Side-chain replacements in a nanobody against pyruvate formate lyase activating enzyme

The target, pyruvate formate lyase activating enzyme from Methylacidiphilum: MKVGGIDAFSLIDFPGKTAAVVFTQGCNFRCPYCYVPQLVIPEQYGTLVPMAKVWRFLEARKEKIDGVVITGGEPTIQEDLEEFIWSIKKMGFLVKLDTNGSHPEVLEKLMKTIDYVAMDFKAPLEKYTESTRSTIEKEQITQSISLLLKGNVDYEFRTTFVSEDITFDDFKSMVTTIAGAKKYVLQKFLPASPLVDPSYSTKHPIDLDIIEKWKNYALKKIKKVIIRNY

The starting nanobody: EVQLLESGGGLVQPGGSLRLSCAASGFTFDEYYMSWVRQAPGKGPEWVSGISSSGLLIYYADSVKGRFTISRDNSKNTLYLQMNSLRAEDTAVYYCARSLEVTQTLDYDYRGQGTLVTVSS

Backbone model:
Amino acid sequence: MKVGGIDAFSLIDFPGKTAAVVFTQGCNFRCPYCYVPQLVIPEQYGTLVPMAKVWRFLEARKEKIDGVVITGGEPTIQEDLEEFIWSIKKMGFLVKLDTNGSHPEVLEKLMKTIDYVAMDFKAPLEKYTESTRSTIEKEQITQSISLLLKGNVDYEFRTTFVSEDITFDDFKSMVTTIAGAKKYVLQKFLPASPLVDPSYSTKHPIDLDIIEKWKNYALKKIKKVIIRNY
Amino acid sequence: EVQLLESGGGLVQPGGSLRLSCAASGFTFDEYYMSWVRQAPGKGPEWVSGISSSGLLIYYADSVKGRFTISRDNSKNTLYLQMNSLRAEDTAVYYCARSLEVTQTLDYDYRGQGTLVTVSS
Repeated sequence: MKVGGIDAFSLIDFPGKTAAVVFTQGCNFRCPYCYVPQLVIPEQYGTLVPMAKVWRFLEARKEKIDGVVITGGEPTIQEDLEEFIWSIKKMGFLVKLDTNGSHPEVLEKLMKTIDYVAMDFKAPLEKYTESTRSTIEKEQITQSISLLLKGNVDYEFRTTFVSEDITFDDFKSMVTTIAGAKKYVLQKFLPASPLVDPSYSTKHPIDLDIIEKWKNYALKKIKKVIIRNY
Repeated sequence: EVQLLESGGGLVQPGGSLRLSCAASGFTFDEYYMSWVRQAPGKGPEWVSGISSSGLLIYYADSVKGRFTISRDNSKNTLYLQMNSLRAEDTAVYYCARSLEVTQTLDYDYRGQGTLVTVSS
């Protein structure tokens, strides 16, 4: 388990819970708007947090916080993710997993153990390789979407919207793909440095007036739609 | 003893820039959420920006988004606030604050003495 950072205490990263946040190092995507290039671009990696420090950190917070958020780059590429999750569950923590959904086989194994999933839904499926700058096969994404839609774990889909990248027609396609979802989060793009692609610092979030209209459209097909970071 | 010492305040014209620093000592800096809070003359305190202990989660009040940049250097136990495109309403005493929780509120357990920023023609 390669841990690039750990944050002691959060009220906002696990819905309705207090949580520590564990950031894994390494990602199979290169999303240009990603704000953690130090977890994604190997030349920018920082010093790993020793696992002994991670365990001491979590042990000290046992019974003091509700849960642990596992995020970072992409946690599902870590070979020992399941073992790590079992260990923190045994300590009495709830677990929220943030994932880009690229490994449905890993997600499926974990869904019986974890308490909440936030899956990034990056783009309309036909734009996925372009938007993530990866070799992802869209069938892996649709499989992960299907697992969450049909499963029993609490979840949300979330999308960060860059005005220059996503049209309303693209958005409608995305809403159709996840139709019937319990929760969809529309996240504001924050072009503050650092970003995986520094040229995205000149790109724009979708205006609040417009994203509110998009929310109203999505509510026709999705049970709960939230605008975040506006 | 926990100590938070702010510096870098001063008088600046509208549209100008300042960089605030906060030197921390007496605690394990890299285990705490850090924030900037400000208080304008005759007004209540206002949360400005926060940064998680790892530096990986960063938050801003709507009034400063796009103009201010928070950062930290855990090897130097120092918190920073780069303030650009300053406006008269940014005039306040700026405080460095420590809290156990990642939050966008005034819920902190220690703060410094503050540094005065005056934005004036």

The target site includes a strand and loop from Gly4 to Asp13, where acidic Asp7 and Asp13 accompany hydrophobic Phe9, Leu11 and Ile12. The target also offers a largely nonpolar patch (Phe23, Tyr35, Val36, Leu39), basic Lys53 and Arg61, and a loop from Leu190 to Pro194. Numbering is sequential along each chain, with no antibody scheme.

Every structure and every effect on binding here is a computed estimate, and none has been measured. Each mutant is built on and compared with the parent sequence, the best design so far.

1. Say we engineer E101A into the binder's CDR3, where Glu101 rests against target Phe9 and Leu11. Gain, loss, or no real change in predicted binding? Result: No real change, and the parent sequence stays. Alanine touches the same residues, suggesting that the carboxylate adds little beside these hydrophobic groups.

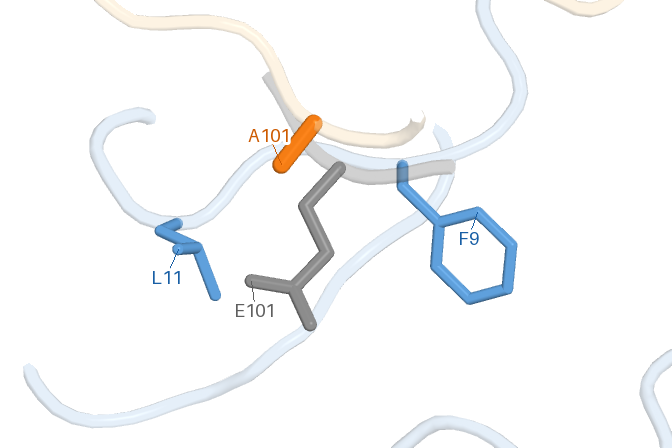
E101A beside target Phe9 and Leu11, with the old side chain gray, the new one orange and target residues blue. The close-ups each come from a single predicted structure, whose polar contacts are dashed; some don't hold up in repeat predictions, and the text doesn't count them.

2. Binder Ser53 in CDR2 hydrogen-bonds to target Asp7 through backbone and side chain, while Leu100 in CDR3 grazes target Phe9. How does S53P+L100E stack up against the parent sequence on modelled binding? Result: Behind it. No reliable bound arrangement emerges. Proline lacks serine's hydroxyl and backbone NH, and glutamate brings charge toward a nonpolar ring, so either could be responsible.

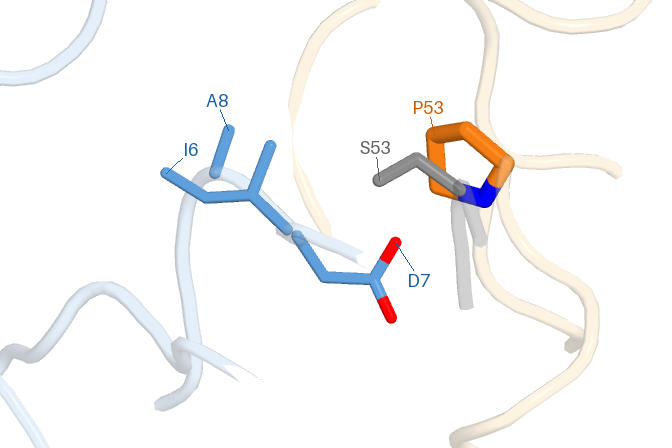
S53P with target Ile6, Asp7 and Ala8.

3. Binder Leu57 in CDR2 lies against target Phe23. Is the L57F mutant predicted to bind more strongly than the parent sequence? Result: No, far weaker. Its placement on the target becomes uncertain. A rigid ring may not fit where leucine does, although both are hydrophobic.

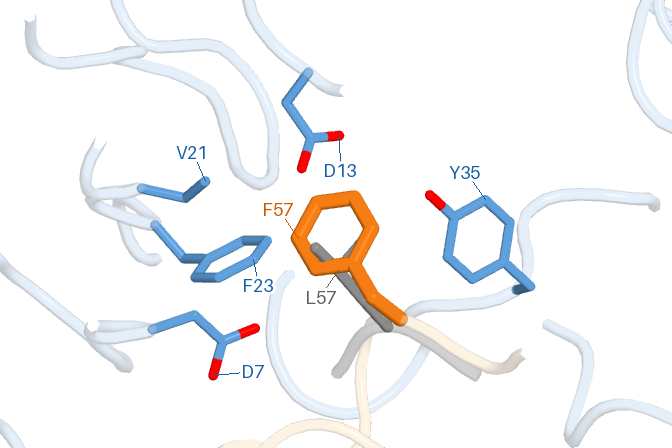
L57F among target Asp7, Asp13, Val21, Phe23 and Tyr35.

4. Suppose we introduce T103I in CDR3, where Thr103 has no consistent contact with the target. Is binding expected to rise, fall or hold? Result: It is expected to fall. The complex is no longer well defined, and the contacts do not explain why.

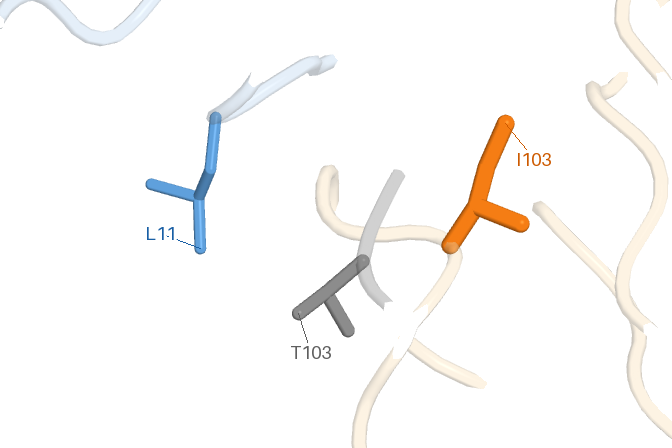
T103I near target Leu11, with the mutant laid onto the parent's pose.

5. Binder Val102 in CDR3 shares a backbone hydrogen bond with target Phe9 and touches target Ser10. How does V102E compare with the parent sequence on predicted binding? Result: Ahead of it, and V102E is carried forward. Glu102 trades those contacts for packing against target Ile12, and sits near the like charges of target Asp7 and Asp13. The packing may help, but acids should repel each other, so the contacts explain this gain poorly.

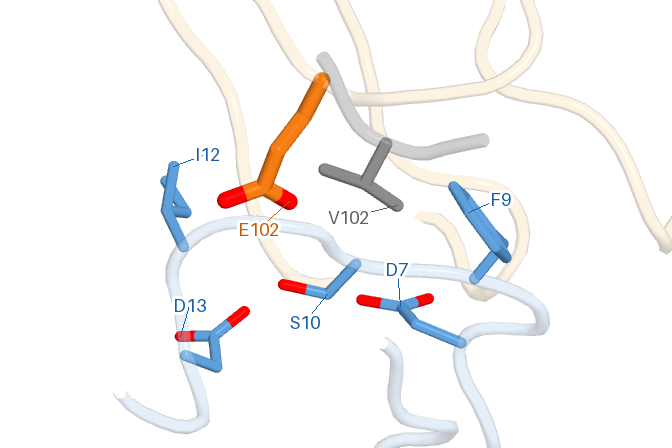
V102E with target Asp7, Phe9, Ser10, Ile12 and Asp13.

6. Binder Gly55 in CDR2 brushes target Asp7 and Gln38, and binder Leu100 now leans on target Phe9. Is G55F+L100F modelled as a stronger binder than the parent sequence? Result: No, much weaker. It has no dependable pose. Phenylalanine may crowd a spot suited to glycine, though the ring at position 100 could also be at fault.

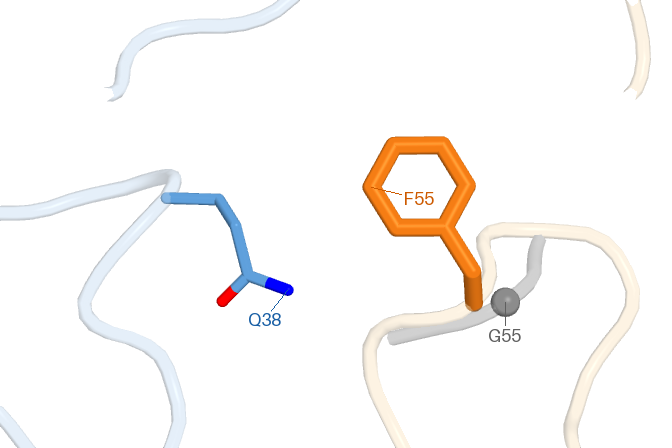
G55F beside target Gln38.

7. Say we put S52T+S54R into CDR2, where both serines hydrogen-bond to target Asp7 and Ser54 also touches target Gly5. Gain, loss, or no real change in computed binding? Result: A large loss. The binder cannot be placed with confidence. Threonine's extra methyl, arginine's bulk or both probably disturb the close fit of hydroxyls around the aspartate.

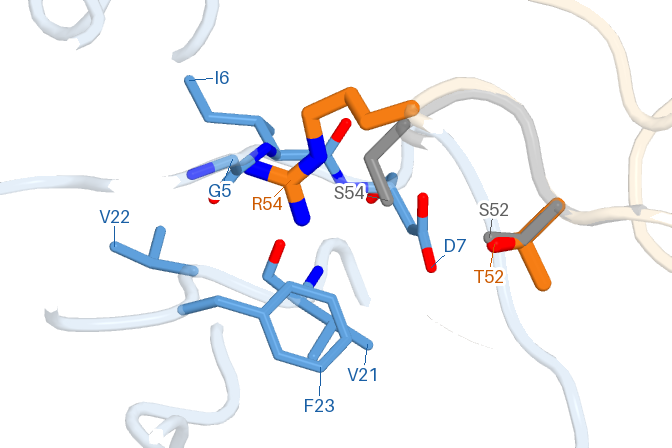
S52T+S54R laid onto the parent's pose, near target Gly5, Ile6, Asp7 and Phe23.

8. Binder Leu56 in CDR2 contacts target Phe23, Gln38 and Leu39, while binder Glu101 still meets target Phe9 and Leu11. Where does L56I+E101A stand against the parent sequence on predicted binding? Result: Ahead, and both replacements are kept. Ile56 packs against target Gly5, Phe23 and Leu39, and its backbone hydrogen-bonds to target Gln38. Ala101 makes no steady contact, while framework Lys65 gains a hydrogen bond to the backbone of target Ser201. Since E101A alone was neutral in an earlier parent, isoleucine's different branching is the likelier cause, though it is never tested alone.

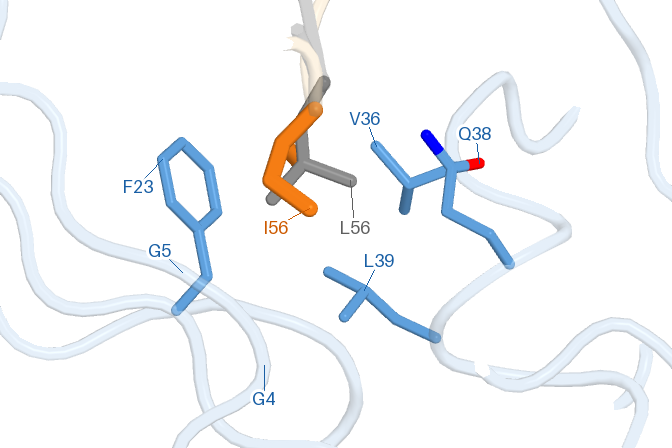
L56I among target Gly5, Phe23, Val36, Gln38 and Leu39.

9. Binder Glu31 in CDR1 touches target Ala8 and forms a salt bridge with target Arg61, while binder Glu102 lies near target Asp13. Is E31D+E102D expected to bind more tightly than the parent sequence? Result: No, about equally, so neither replacement is kept. Asp31 preserves glutamate's contacts, and Asp102 touches target Ile12 while staying near Asp13. Shorter acids apparently serve about as well.

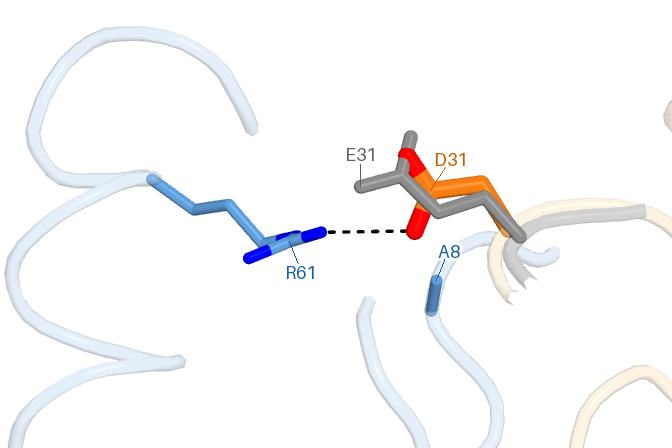
E31D with target Ala8 and Arg61.

10. Imagine S53Y in the binder, whose Ser53 now hydrogen-bonds to target Asp7 and the backbone of target Ala8. Does predicted binding gain, lose or stay put? Result: It loses heavily. No convincing complex forms in the model. Tyrosine has a hydroxyl too, but its ring presumably holds it too far out to take serine's place.

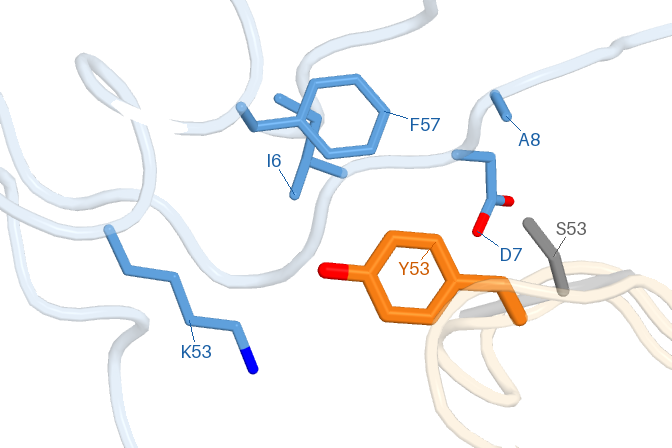
S53Y with the target's Ile6, Asp7, Ala8, Lys53 and Phe57.

11. Binder Ser53 bonds to target Asp7 and Ala8, and binder Leu57 now contacts target Phe23 and Tyr35. How does S53K+L57W measure up to the parent sequence on modelled binding? Result: Far behind it. The binding geometry is unresolved. Bulky replacements have already fared badly at each position separately, so both may contribute.

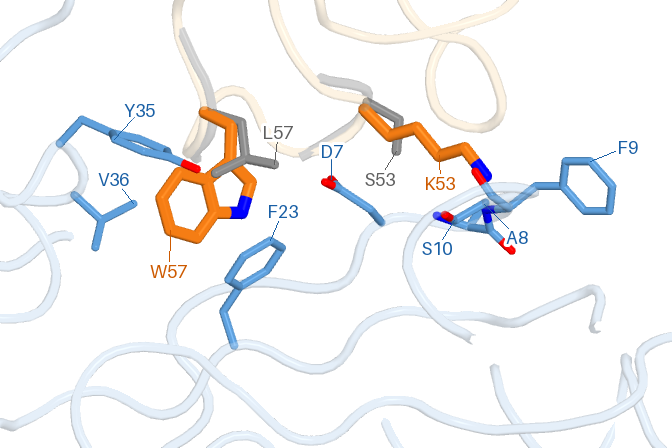
S53K+L57W laid onto the parent's pose, near target Asp7, Ala8, Phe23 and Tyr35.

12. L57Q puts an amide in place of the binder leucine that lies against target Phe23 and Tyr35. Is this mutant a stronger predicted binder than the parent sequence? Result: No, equivalent, and leucine stays. Gln57 still touches target Phe23 and hydrogen-bonds to target Asp7 and Asp13. Among other shifts, binder Asp30 gains a salt bridge with target Lys53, while binder Ile56 loses its bond to target Gln38 and binder Ile58 leaves target Pro194. The gains and losses may simply cancel.

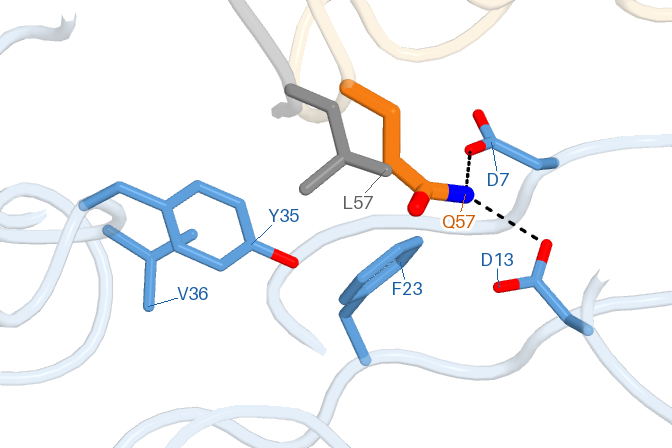
L57Q among target Asp7, Asp13, Phe23, Tyr35 and Val36.

13. Say we engineer L57R into the binder, again replacing the leucine beside target Phe23 and Tyr35. Gain, loss, or no real change in predicted binding? Result: Gain, and L57R joins the parent sequence. Arg57 stays against both rings and adds a salt bridge to target Asp13. Binder Gly55 gains a backbone hydrogen bond to target Gln38, and binder Leu100 settles against target Phe9. Arginine probably suits this mixed surface by offering a flexible hydrocarbon stem to the rings and a positive tip to the acid.

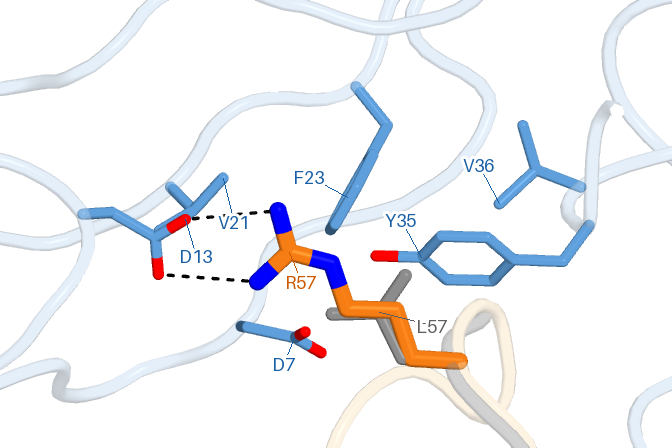
L57R among target Asp7, Asp13, Phe23 and Tyr35.

14. Binder Arg57 pairs with target Asp13 and lies along target Phe23 and Tyr35. How does R57Y stack up against the parent sequence on computed binding? Result: Far behind it. Tyr57 packs against target Phe23, Tyr35 and Val36, but the salt bridge is gone and binder Glu102 again lies near target Asp13. Packing seemingly cannot make up for the lost charge pairing.

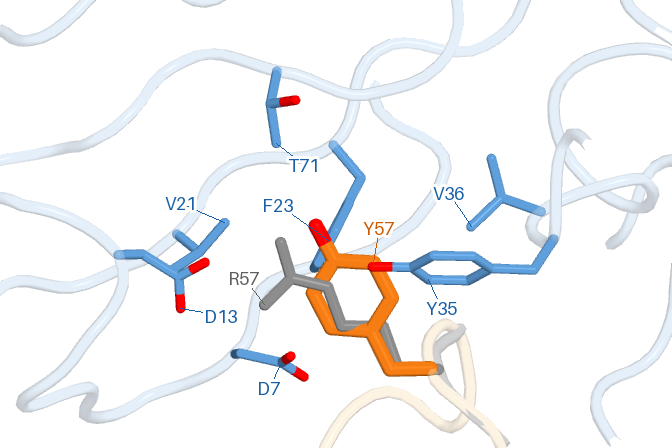
R57Y among target Asp13, Phe23, Tyr35 and Val36.

15. S53T+R57G alters the binder serine bonded to target Asp7 and Ala8, and the arginine meeting target Asp13, Phe23 and Tyr35. Is this mutant predicted to outbind the parent sequence? Result: No, it comes out far weaker. No trustworthy pose remains. Glycine can supply neither the salt bridge nor the side-chain packing, which may be explanation enough, and threonine's own effect cannot be separated.

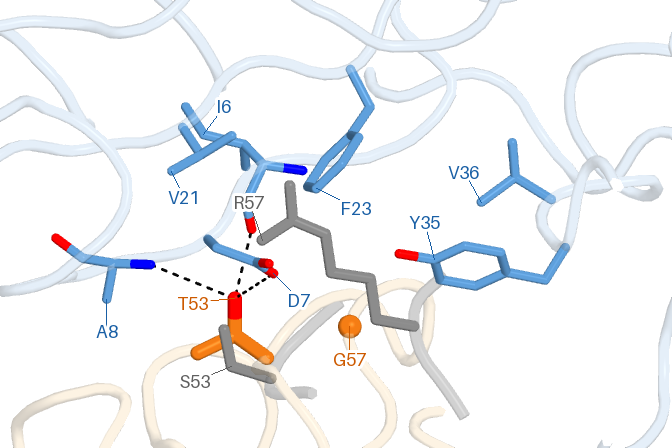
S53T+R57G with target Asp7, Ala8, Phe23 and Tyr35.

16. Suppose we make S53E, replacing the binder hydroxyl that bonds to target Asp7 and Ala8. Is the prediction a gain, a loss, or no real change in binding? Result: A loss. Glu53 packs against target Asp7, bonds to it through its own backbone, and hydrogen-bonds to the backbones of target Ala8 and Phe9. It also sets a negative charge beside Asp7, which likely outweighs those contacts.

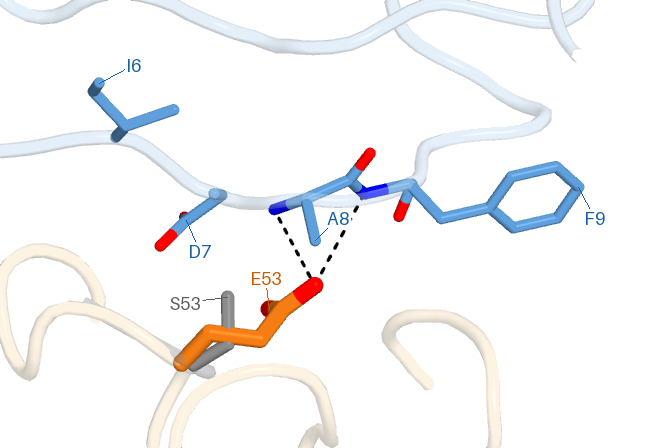
S53E with target Ile6, Asp7, Ala8 and Phe9.

The best design overall carries L56I+L57R+E101A+V102E. It is predicted to bind far better than the starting nanobody, with a confidently modelled interface.

Its sequence: EVQLLESGGGLVQPGGSLRLSCAASGFTFDEYYMSWVRQAPGKGPEWVSGISSSGIRIYYADSVKGRFTISRDNSKNTLYLQMNSLRAEDTAVYYCARSLAETQTLDYDYRGQGTLVTVSS

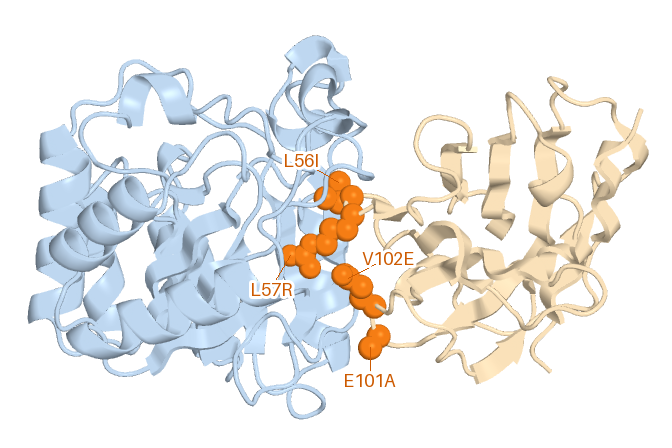
The whole final complex, with the target pale blue, the binder pale orange and side chains that differ from the start as orange spheres.

What, then, does this target want from a binder? The predictions favor an interface carried by CDR2. Small hydroxyl side chains at binder positions 52, 53 and 54 surround target Asp7, and a branched aliphatic residue at 56 meets target Phe23 and Leu39. At 57, arginine does best of those tried, reaching target Asp13 while lying against Phe23 and Tyr35.

Around that core, an acid at binder position 31 pairs with target Arg61, and binder Leu100 and Ala101 cover target Phe9 and Leu11. Binder Ile58, Tyr59, Tyr60 and Lys65 meet the target's Leu190 to Pro194 loop, though no mutant tests them. An acid at binder position 102 is favored over valine, for unclear reasons.

The predictions disfavor aromatic rings at binder position 57, tyrosine or glutamate at 53, and isoleucine at 103. Larger residues at 52, 54 and 55, and replacements of Leu100, also look risky, although that evidence comes only from paired replacements.